# A minibinder against a clostridial SH3 domain-containing protein

## The starting design

The target is an SH3 domain-containing protein from Clostridia, possibly just one domain of it.

Target sequence: MTYKKVTPISKGVLRIRSEPDESGRVCGSVSYGEEVTVETTKVTSKKGKEYYRLAGYGYILASQVRDAESQTEAEAKVDAAVKKAESAASKAEQAAKACDGIAAGMNVVIDSVTGKACEIGMTDGNIVVREA

Starting binder, 92 residues: GREYTIKISDVEILDLEKYINEGEPVRILKLRLQGNVYKIIVFSDKVLDKNGKYYNRYDPVLKNPDFPVSELKRKILYKIVYYLIEKGIVFN

A model of the two together, with the target as the first chain:
């Protein structure tokens, strides 16, 4: 797998989508001036739009980035391998986050400090948290 | 079980920057909650429902701060953002 770094061409913030398509939920962002590592091979959506697959997770619209200043291919491969390893533990979170965009009902989450399940709700403009 | 409440009135909106990406609105929201400052990028996308009508789908993305944020805190922050969206504060 061959990788390269890319960077946004315009000011603002770019979408990282969970799928290479406009329907994919946004699961991350790339701010102007940041760099991300992508596979050099692009993915084409059904609507003909090209996306880069990120070394970690997600897809970014190829038309919105340019190749960053060159680094050696070896450095790029090492960086991509590190990013891929770091992202392995976060892929479940990224996928779950892709589903969190709906303004709907209560969520249940495990509190990492107590190990207890917590319900999160909204009542009269207050956020109510209940521990099981 | 234990229960506690976070009042929306205790949330301070420090800044709201507006951008366009992929032809759709993006907001960079900075808020303070319980002494910590969080930067949340809020994306909006128009999505077709099964009847062919468009609706707005929103995706908040926490820009990771220099301090750890638990999964519980992250969910609370997103609930706050969805409430602010519903009230027309983020997108207007």
């Amino acid at each position: 797998m061959t990788y390269k770094k890319v960077t946004p061409i315009s000011k603002g913030v770019l979408r990282i989508r969970s799928e290479p398509d406009e329907s994919g939920r946004v699961c991350g962002s790339v701010s102007y001036g940041e760099e991300v590592t992508v596979e050099t091979t692009k993915v084409t959506s059904k609507k003909g739009k090209e996306y880069y697959r990120l070394a970690g997770y997600g897809y970014i619209l190829a038309s919105q980035v340019r190749d960053a200043e060159s680094q050696t291919e070896a450095e790029a491969k090492v960086d991509a391998a590190v990013k891929k390893a770091e992202s392995a533990a976060s892929k479940a979170e990224q996928a779950a986050k892709a589903c969190d965009g709906i303004a709907a009902g209560m969520n249940v989450v495990i509190d990492s400090v107590t190990g207890k399940a917590c319900e999160i709700g909204m009542t009269d403009g207050n956020i109510v948290v209940r521990e099981a | 079980g234990r229960e506690y409440t976070i009042k929306i009135s205790d949330v301070e909106i420090l800044d709201l920057e507006k951008y366009i990406n992929e032809g759709e609105p993006v907001r960079i929201l900075k808020l303070r909650l319980q002494g910590n400052v969080y930067k949340i990028i809020v994306f909006s996308d128009k999505v077709l429902d099964k009847n062919g009508k468009y609706y707005n789908r929103y995706d908040p993305v926490l820009k990771n701060p220099d301090f750890p944020v638990s999964e519980l805190k992250r969910k609370i922050l997103y609930k706050i953002v969805y409430y602010l969206i519903e009230k027309g504060i983020v997108f207007n």

The binder covers two patches. Its first strand pairs with the target's backbone between G125 and E131, while its helix lies against target V109, I120, I127 and V129. Its other strands and loops meet the surface around target V13, R15, R17 and S29.

All structures here are computed, as is every verdict on whether a mutation strengthens, weakens or preserves binding; nothing is measured. Each round starts from the baseline, the best design so far. Mutations are always in the binder, and target residues are labelled as such.

## The face around target R15

Round 1 combines F43E, D45W and D59V. F43 rests on target V13, L14, R15, V26 and S29, D45 forms salt bridges with target R15 and R17, and D59 pairs with target R25. Predicted binding is sharply reduced, and the baseline stands. No reliable pose emerges, plausibly because charge enters a packed site while the arginines lose their acidic partners.

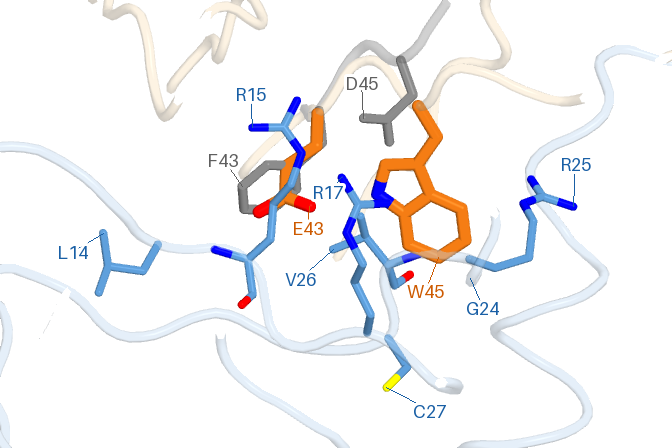
F43E and D45W overlaid on the baseline pose near target R15, R17 and V26, with old side chains gray, new ones orange and target residues blue. The close-ups each come from a single predicted structure, whose polar contacts are dashed; a bond that most other predictions lack is treated as absent in the text.

Round 2 makes N21D and F43Y. N21 hydrogen-bonds to target R15 and Q64, and F43 offers only packing. Predicted binding is improved, and both mutations enter the baseline. D21 forms a salt bridge with target R15 and still bonds to Q64. Y43 keeps the ring's packing and adds hydrogen bonds to target S29 and the backbone of V13 and L14. Either gain could be responsible.

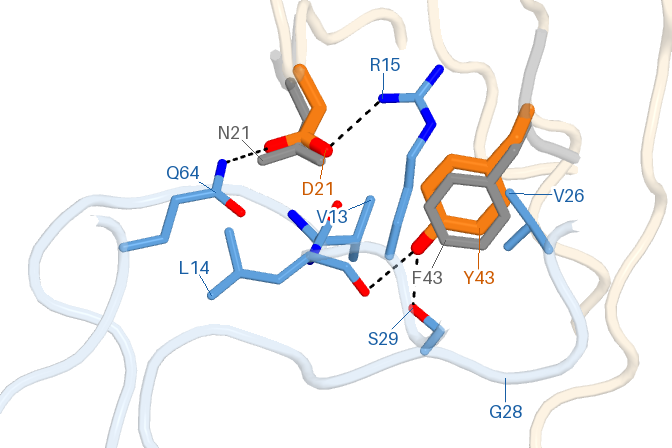
F43Y and N21D with target V13, L14, R15, S29 and Q64.

Round 3 tries D21H and Y43F, replacing the partner of target R15 and the hydroxyl that reaches target S29. The pair is predicted to impair binding severely and is dropped. The complex cannot be placed with confidence. Since the starting design accommodates F43, histidine may fit poorly beside the arginine.

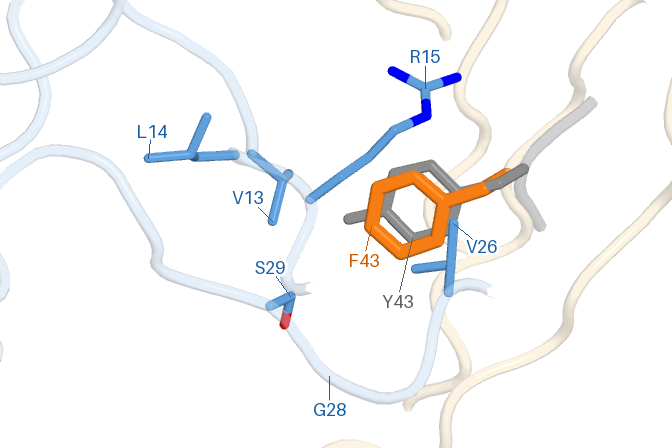
Y43F with target V13, L14, R15 and S29.

## Flanking contacts

Round 4 introduces V61R, K63I and Y82D. V61 touches target V26 and G28, K63 forms a salt bridge with target E34, and Y82 leans on target I102. Predicted binding is much weaker, so none is kept. Without a dependable pose the cause is uncertain, though two nonpolar contacts become charged and an ion pair is removed.

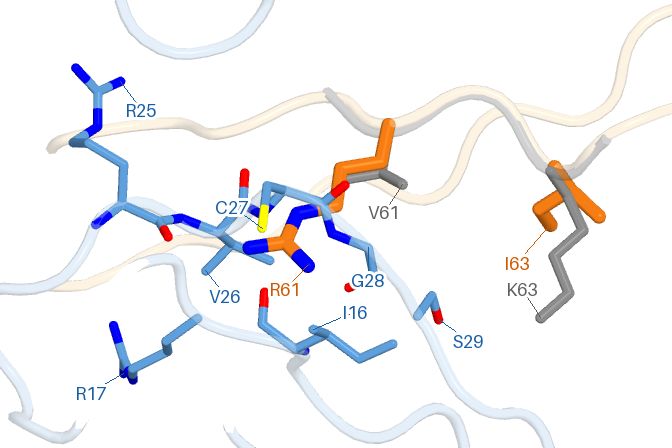
K63I and V61R overlaid on the baseline pose near target R25, V26, G28 and S29.

Round 5 brings E22F, I41Q and R57N. Binder E22 pairs with target R17, I41 touches target V13, and R57 bonds to the backbone of target S23 and G24. The set is predicted to be highly damaging and is discarded. No convincing pose is found; losing an acid, a hydrophobic contact and arginine's long reach could each contribute.

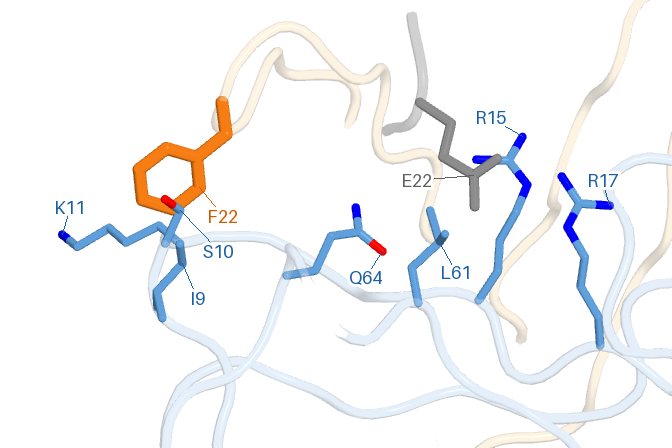
E22F overlaid on the baseline pose near target R15, R17 and L61.

Round 6 pairs D45L with L72Y. D45 engages target R15 and R17, while L72 nestles among target V109, C118, I120 and V129. This is expected to hurt badly, and the baseline stays. The pose is again uncertain. Leucine cannot replace the salt bridges, and tyrosine may bring a hydroxyl into a nonpolar pocket.

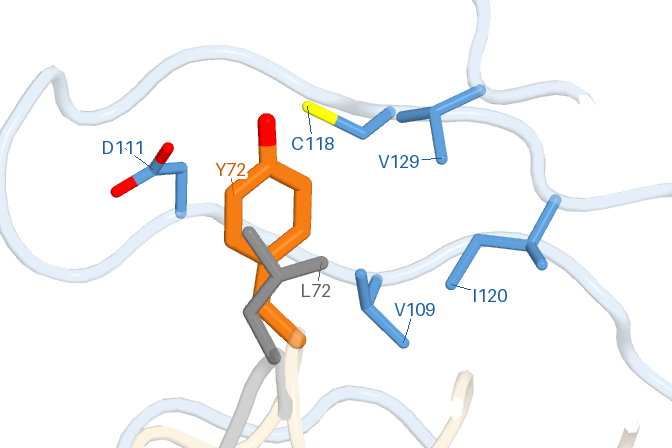
L72Y with target V109, D111, C118, I120 and V129.

## The helix and the paired strand

Round 7 tests D21E, E71D and K75W. D21 pairs with target R15, E71 touches target V109, and K75 lies across target V109 and I120. Predicted binding is reduced, and the mutations are set aside. E21 shifts toward target G12 and V13, losing the salt bridge and the bond to Q64. D71 bonds to target S112 but sits near the like-charged D111. These costs may outweigh the new packing of W75 against target A98, I102 and I110.

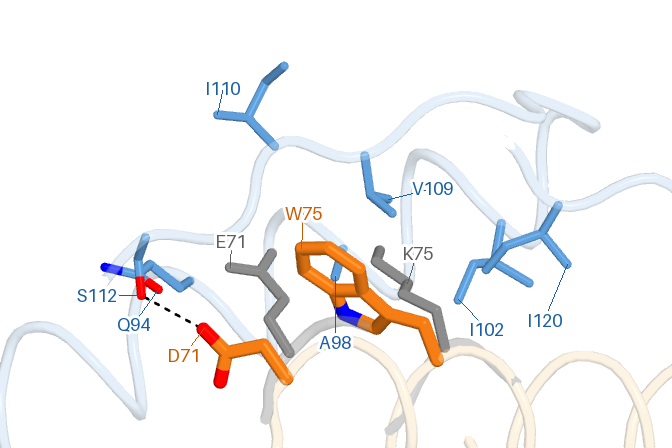
K75W and E71D with target A98, I102, V109, I110 and S112.

Round 8 makes E24K, V47I and K79N. E24 only grazes target R15, V47 has no lasting contact, and K79 bonds to target N107 and touches I120. The trio is predicted to improve binding and is carried forward. N79 packs against target I102 and I120, I47 brushes target S23, and K24 lies near the like-charged target R17. A snugger fit at 79 may help, but the contacts do not clearly explain the gain.

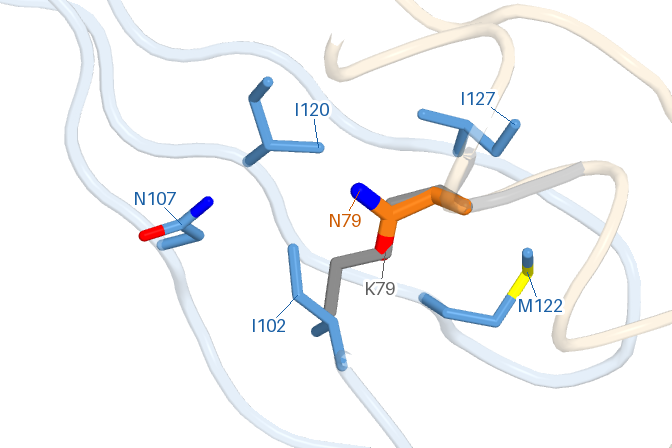
K79N with target I102, N107 and I120.

Round 9 combines G1F, I8L and E71I. G1 hardly meets the target, I8 makes a backbone bond with target G125, and E71 rests on target V109. Predicted binding is weaker, so the baseline is retained. F1 gains packing on target R130 and A132, and L8 on target M122 and I127. However, I71 loses steady contact and binder Y82 leaves target I102, which may offset those additions.

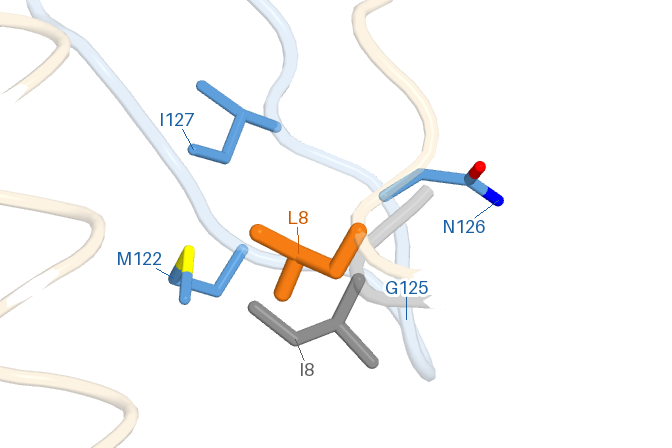
I8L with target M122, G125 and I127.

Round 10 tries Y4F and I6F, at residues that pair with the backbone of target V129 and I127, respectively. Predicted binding is essentially unchanged, and neither is adopted. The backbone bonds persist, and F6 adds packing on target I127 and V129. The pairing probably matters more here than the exact side chains.

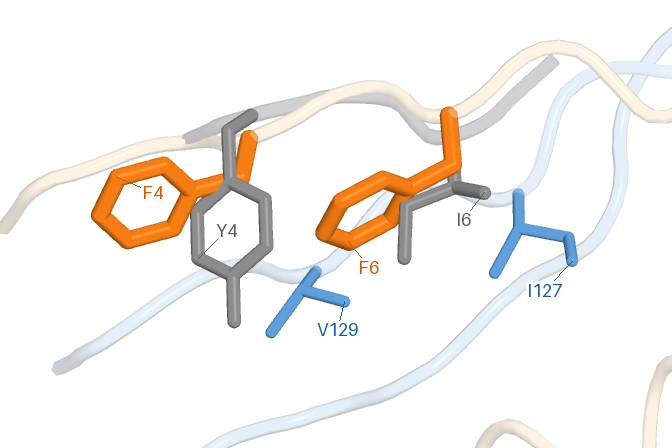
Y4F and I6F with target I127 and V129.

Round 11 introduces E3S, I8V and L72F. E3 forms a salt bridge with target R130, I8 meets target G125, and L72 fills the pocket by target C118. The combination is predicted to be tolerated, with no real gain, and the baseline stays. S3 gives up the salt bridge, V8 keeps the backbone bond, and F72 packs only on target V129. Binder I76 also loses packing, so this patch appears to have some slack.

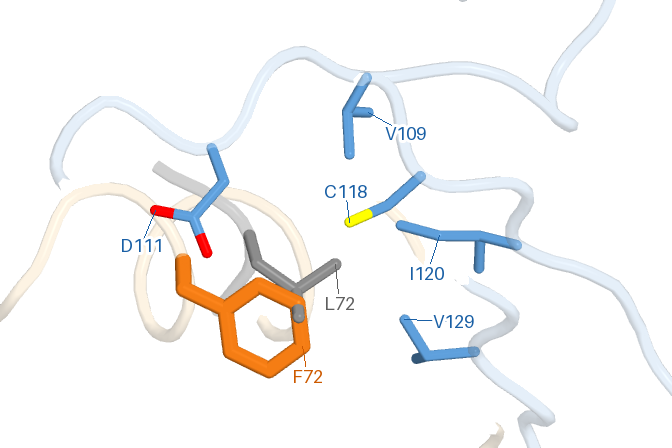
L72F with target V109, C118, I120 and V129.

Round 12 makes K75N and V90L. K75 touches target V109 and I120, whereas V90 has no regular partner. Predicted binding stays about level, and the pair is not kept. N75 still reaches target I120 and L90 makes no steady contact, suggesting that lysine is dispensable at 75.

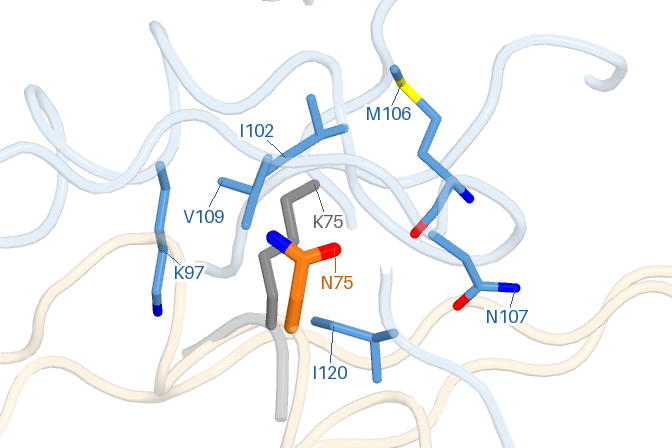
K75N with target I102, V109 and I120.

## The central sheet and its rim

Round 13 tests E3L, I8T and Y43W. E3 pairs with target R130, I8 meets target G125, and Y43 packs and hydrogen-bonds between target V13 and S29. Predicted binding falls steeply, and the baseline holds. No trustworthy pose results. Other substitutions at 3 and 8 are tolerated in round 11, so suspicion falls on tryptophan, which is bulkier and lacks the hydroxyl.

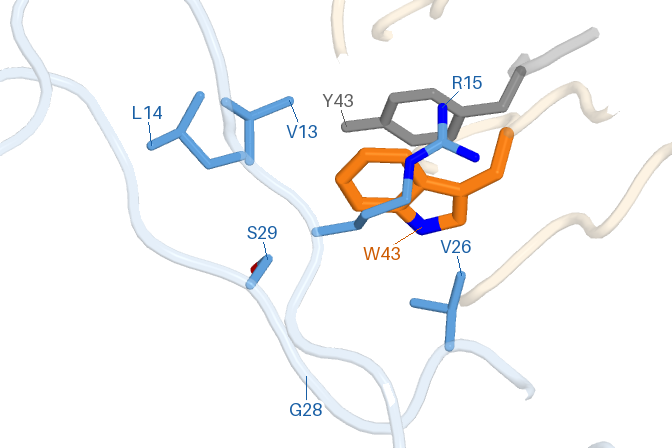
Y43W with target V13, L14, R15 and S29.

Round 14 combines D21T, E22H and S70Q. Binder D21 and E22 pair with target R15 and R17, and S70 skims target S112. These are expected to hurt greatly and are rejected. The model settles on no clear pose, probably because neighboring acids facing the arginines disappear together.

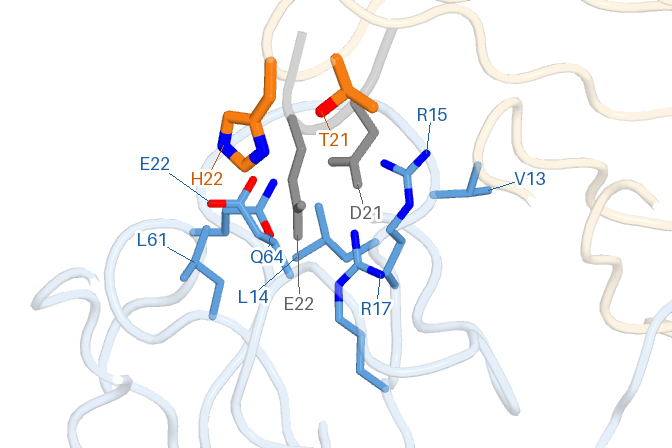
E22H and D21T overlaid on the baseline pose near target R15, R17 and Q64.

Round 15 makes K24D and S44D. K24 sits near target R17, and the backbone of S44 bonds to target R15. Predicted binding is far weaker, and both are left behind. With no credible pose, the reason is unclear. Despite the nearby arginines, extra acids may crowd binder D21, E22 and D45 or disturb the sheet.

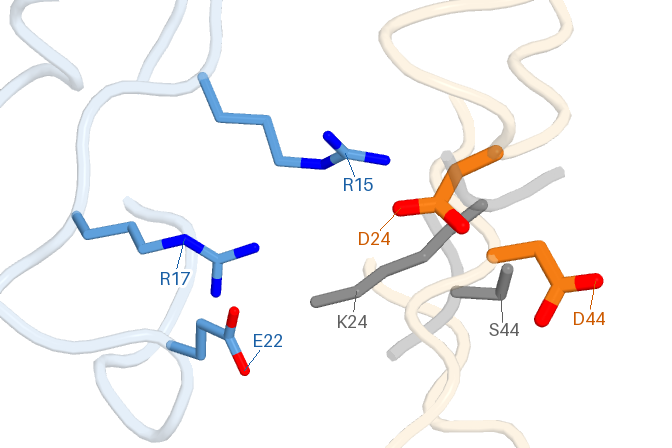
K24D and S44D with target R15, R17 and E22.

Round 16 brings Y43F, L72K and R74L. Y43 bonds to target V13, L14 and S29, L72 occupies its hydrophobic pocket, and R74 has no stable contact. The set is predicted to be very damaging and is not retained. F43 keeps its packing but loses the hydrogen bonds, and L74 touches target Q94. K72 forms salt bridges with target D111 and E131, keeping only C118 as a packing partner. The new ion pairs seemingly cannot repay the losses.

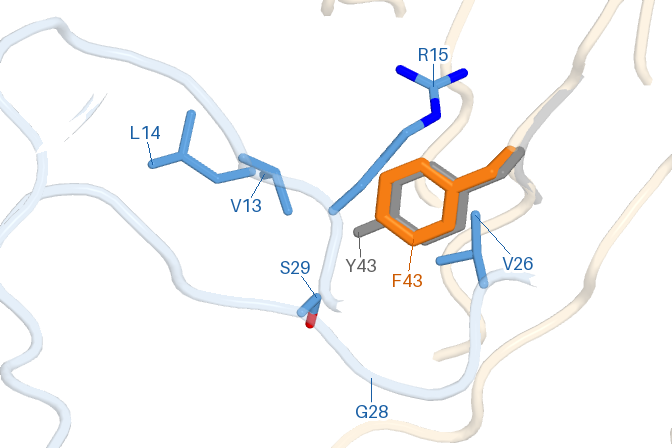
Y43F with target V13, L14, V26 and S29.

Round 17 pairs Y43E with Y83M. Y43 sits against target V13, R15 and V26, and Y83 covers target M122 and G125. Predicted binding is greatly reduced, leaving the baseline in place. As with glutamate at 43 in round 1, no firm pose appears, which suggests that the site needs a ring, though Y83M may contribute.

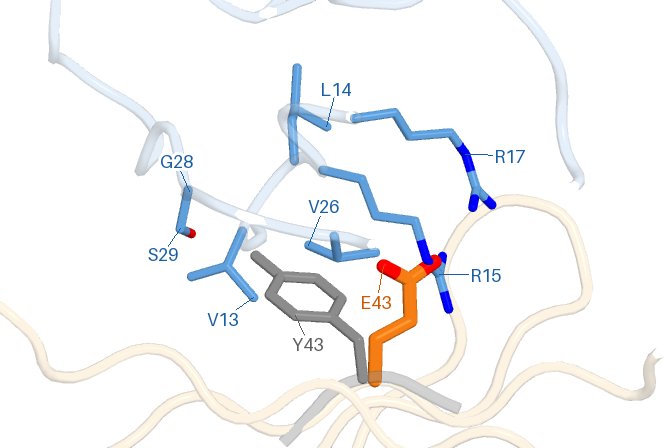
Y43E overlaid on the baseline pose near target V13, R15, V26 and S29.

Round 18 tries K7Q and K63Y. K7 makes only glancing contact with target G125 and N126, while K63 bonds to target S29 and S31 and pairs with E34. The pair is predicted to impair binding and is dropped. Q7 packs on target N126, and Y63 hydrogen-bonds to target S31 and E34. The lost salt bridge is a likely cost, and binder Y82 also slips off target I102.

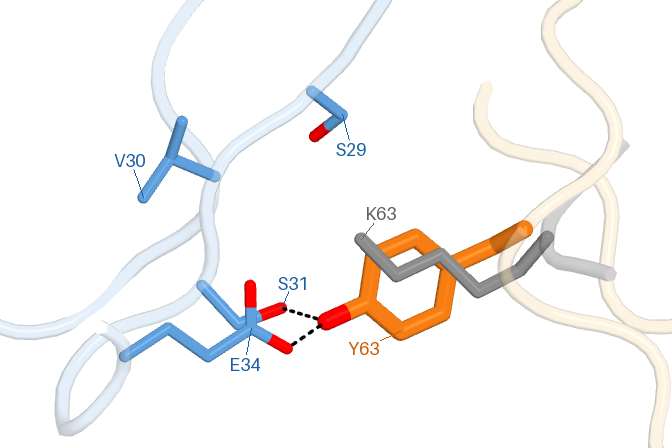
K63Y with target S29, S31 and E34.

## The resulting design

The best design is the round 8 baseline, carrying N21D, E24K, F43Y, V47I and K79N. Its modelled interface is confident, and its predicted binding is much stronger than that of the starting design.

Final binder: GREYTIKISDVEILDLEKYIDEGKPVRILKLRLQGNVYKIIVYSDKILDKNGKYYNRYDPVLKNPDFPVSELKRKILYNIVYYLIEKGIVFN

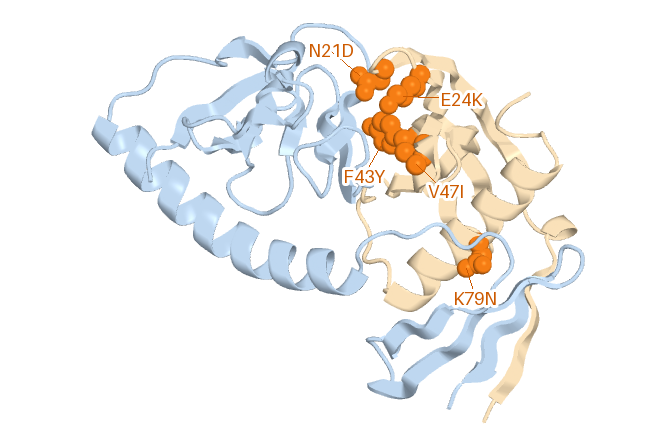
The final complex, with the target pale blue, the binder pale orange and side chains that differ from the start as orange spheres.

## What the target wants

Every round changes several residues, so preferences at single positions are inferences. The predictions favor tyrosine at binder position 43, where it both packs and hydrogen-bonds between target V13 and S29. Around it they favor aspartate at 21, glutamate at 22 and aspartate at 45, facing target R15 and R17, and lysine at 63, facing target E34.

On the other patch, they favor intact backbone pairing through binder residues 2, 4, 6 and 8, with some freedom in side chains, and a nonpolar residue at 72. Asparagine suits 79 in the company of K24 and I47.

The predictions argue against removing the acids that face the arginines, lengthening the one at 21, or adding more at 24 and 44 together. They also disfavor glutamate or tryptophan at 43 and charge in place of nonpolar contacts at 61, 72 or 82. Extra packing at the edges does not by itself ensure stronger predicted binding.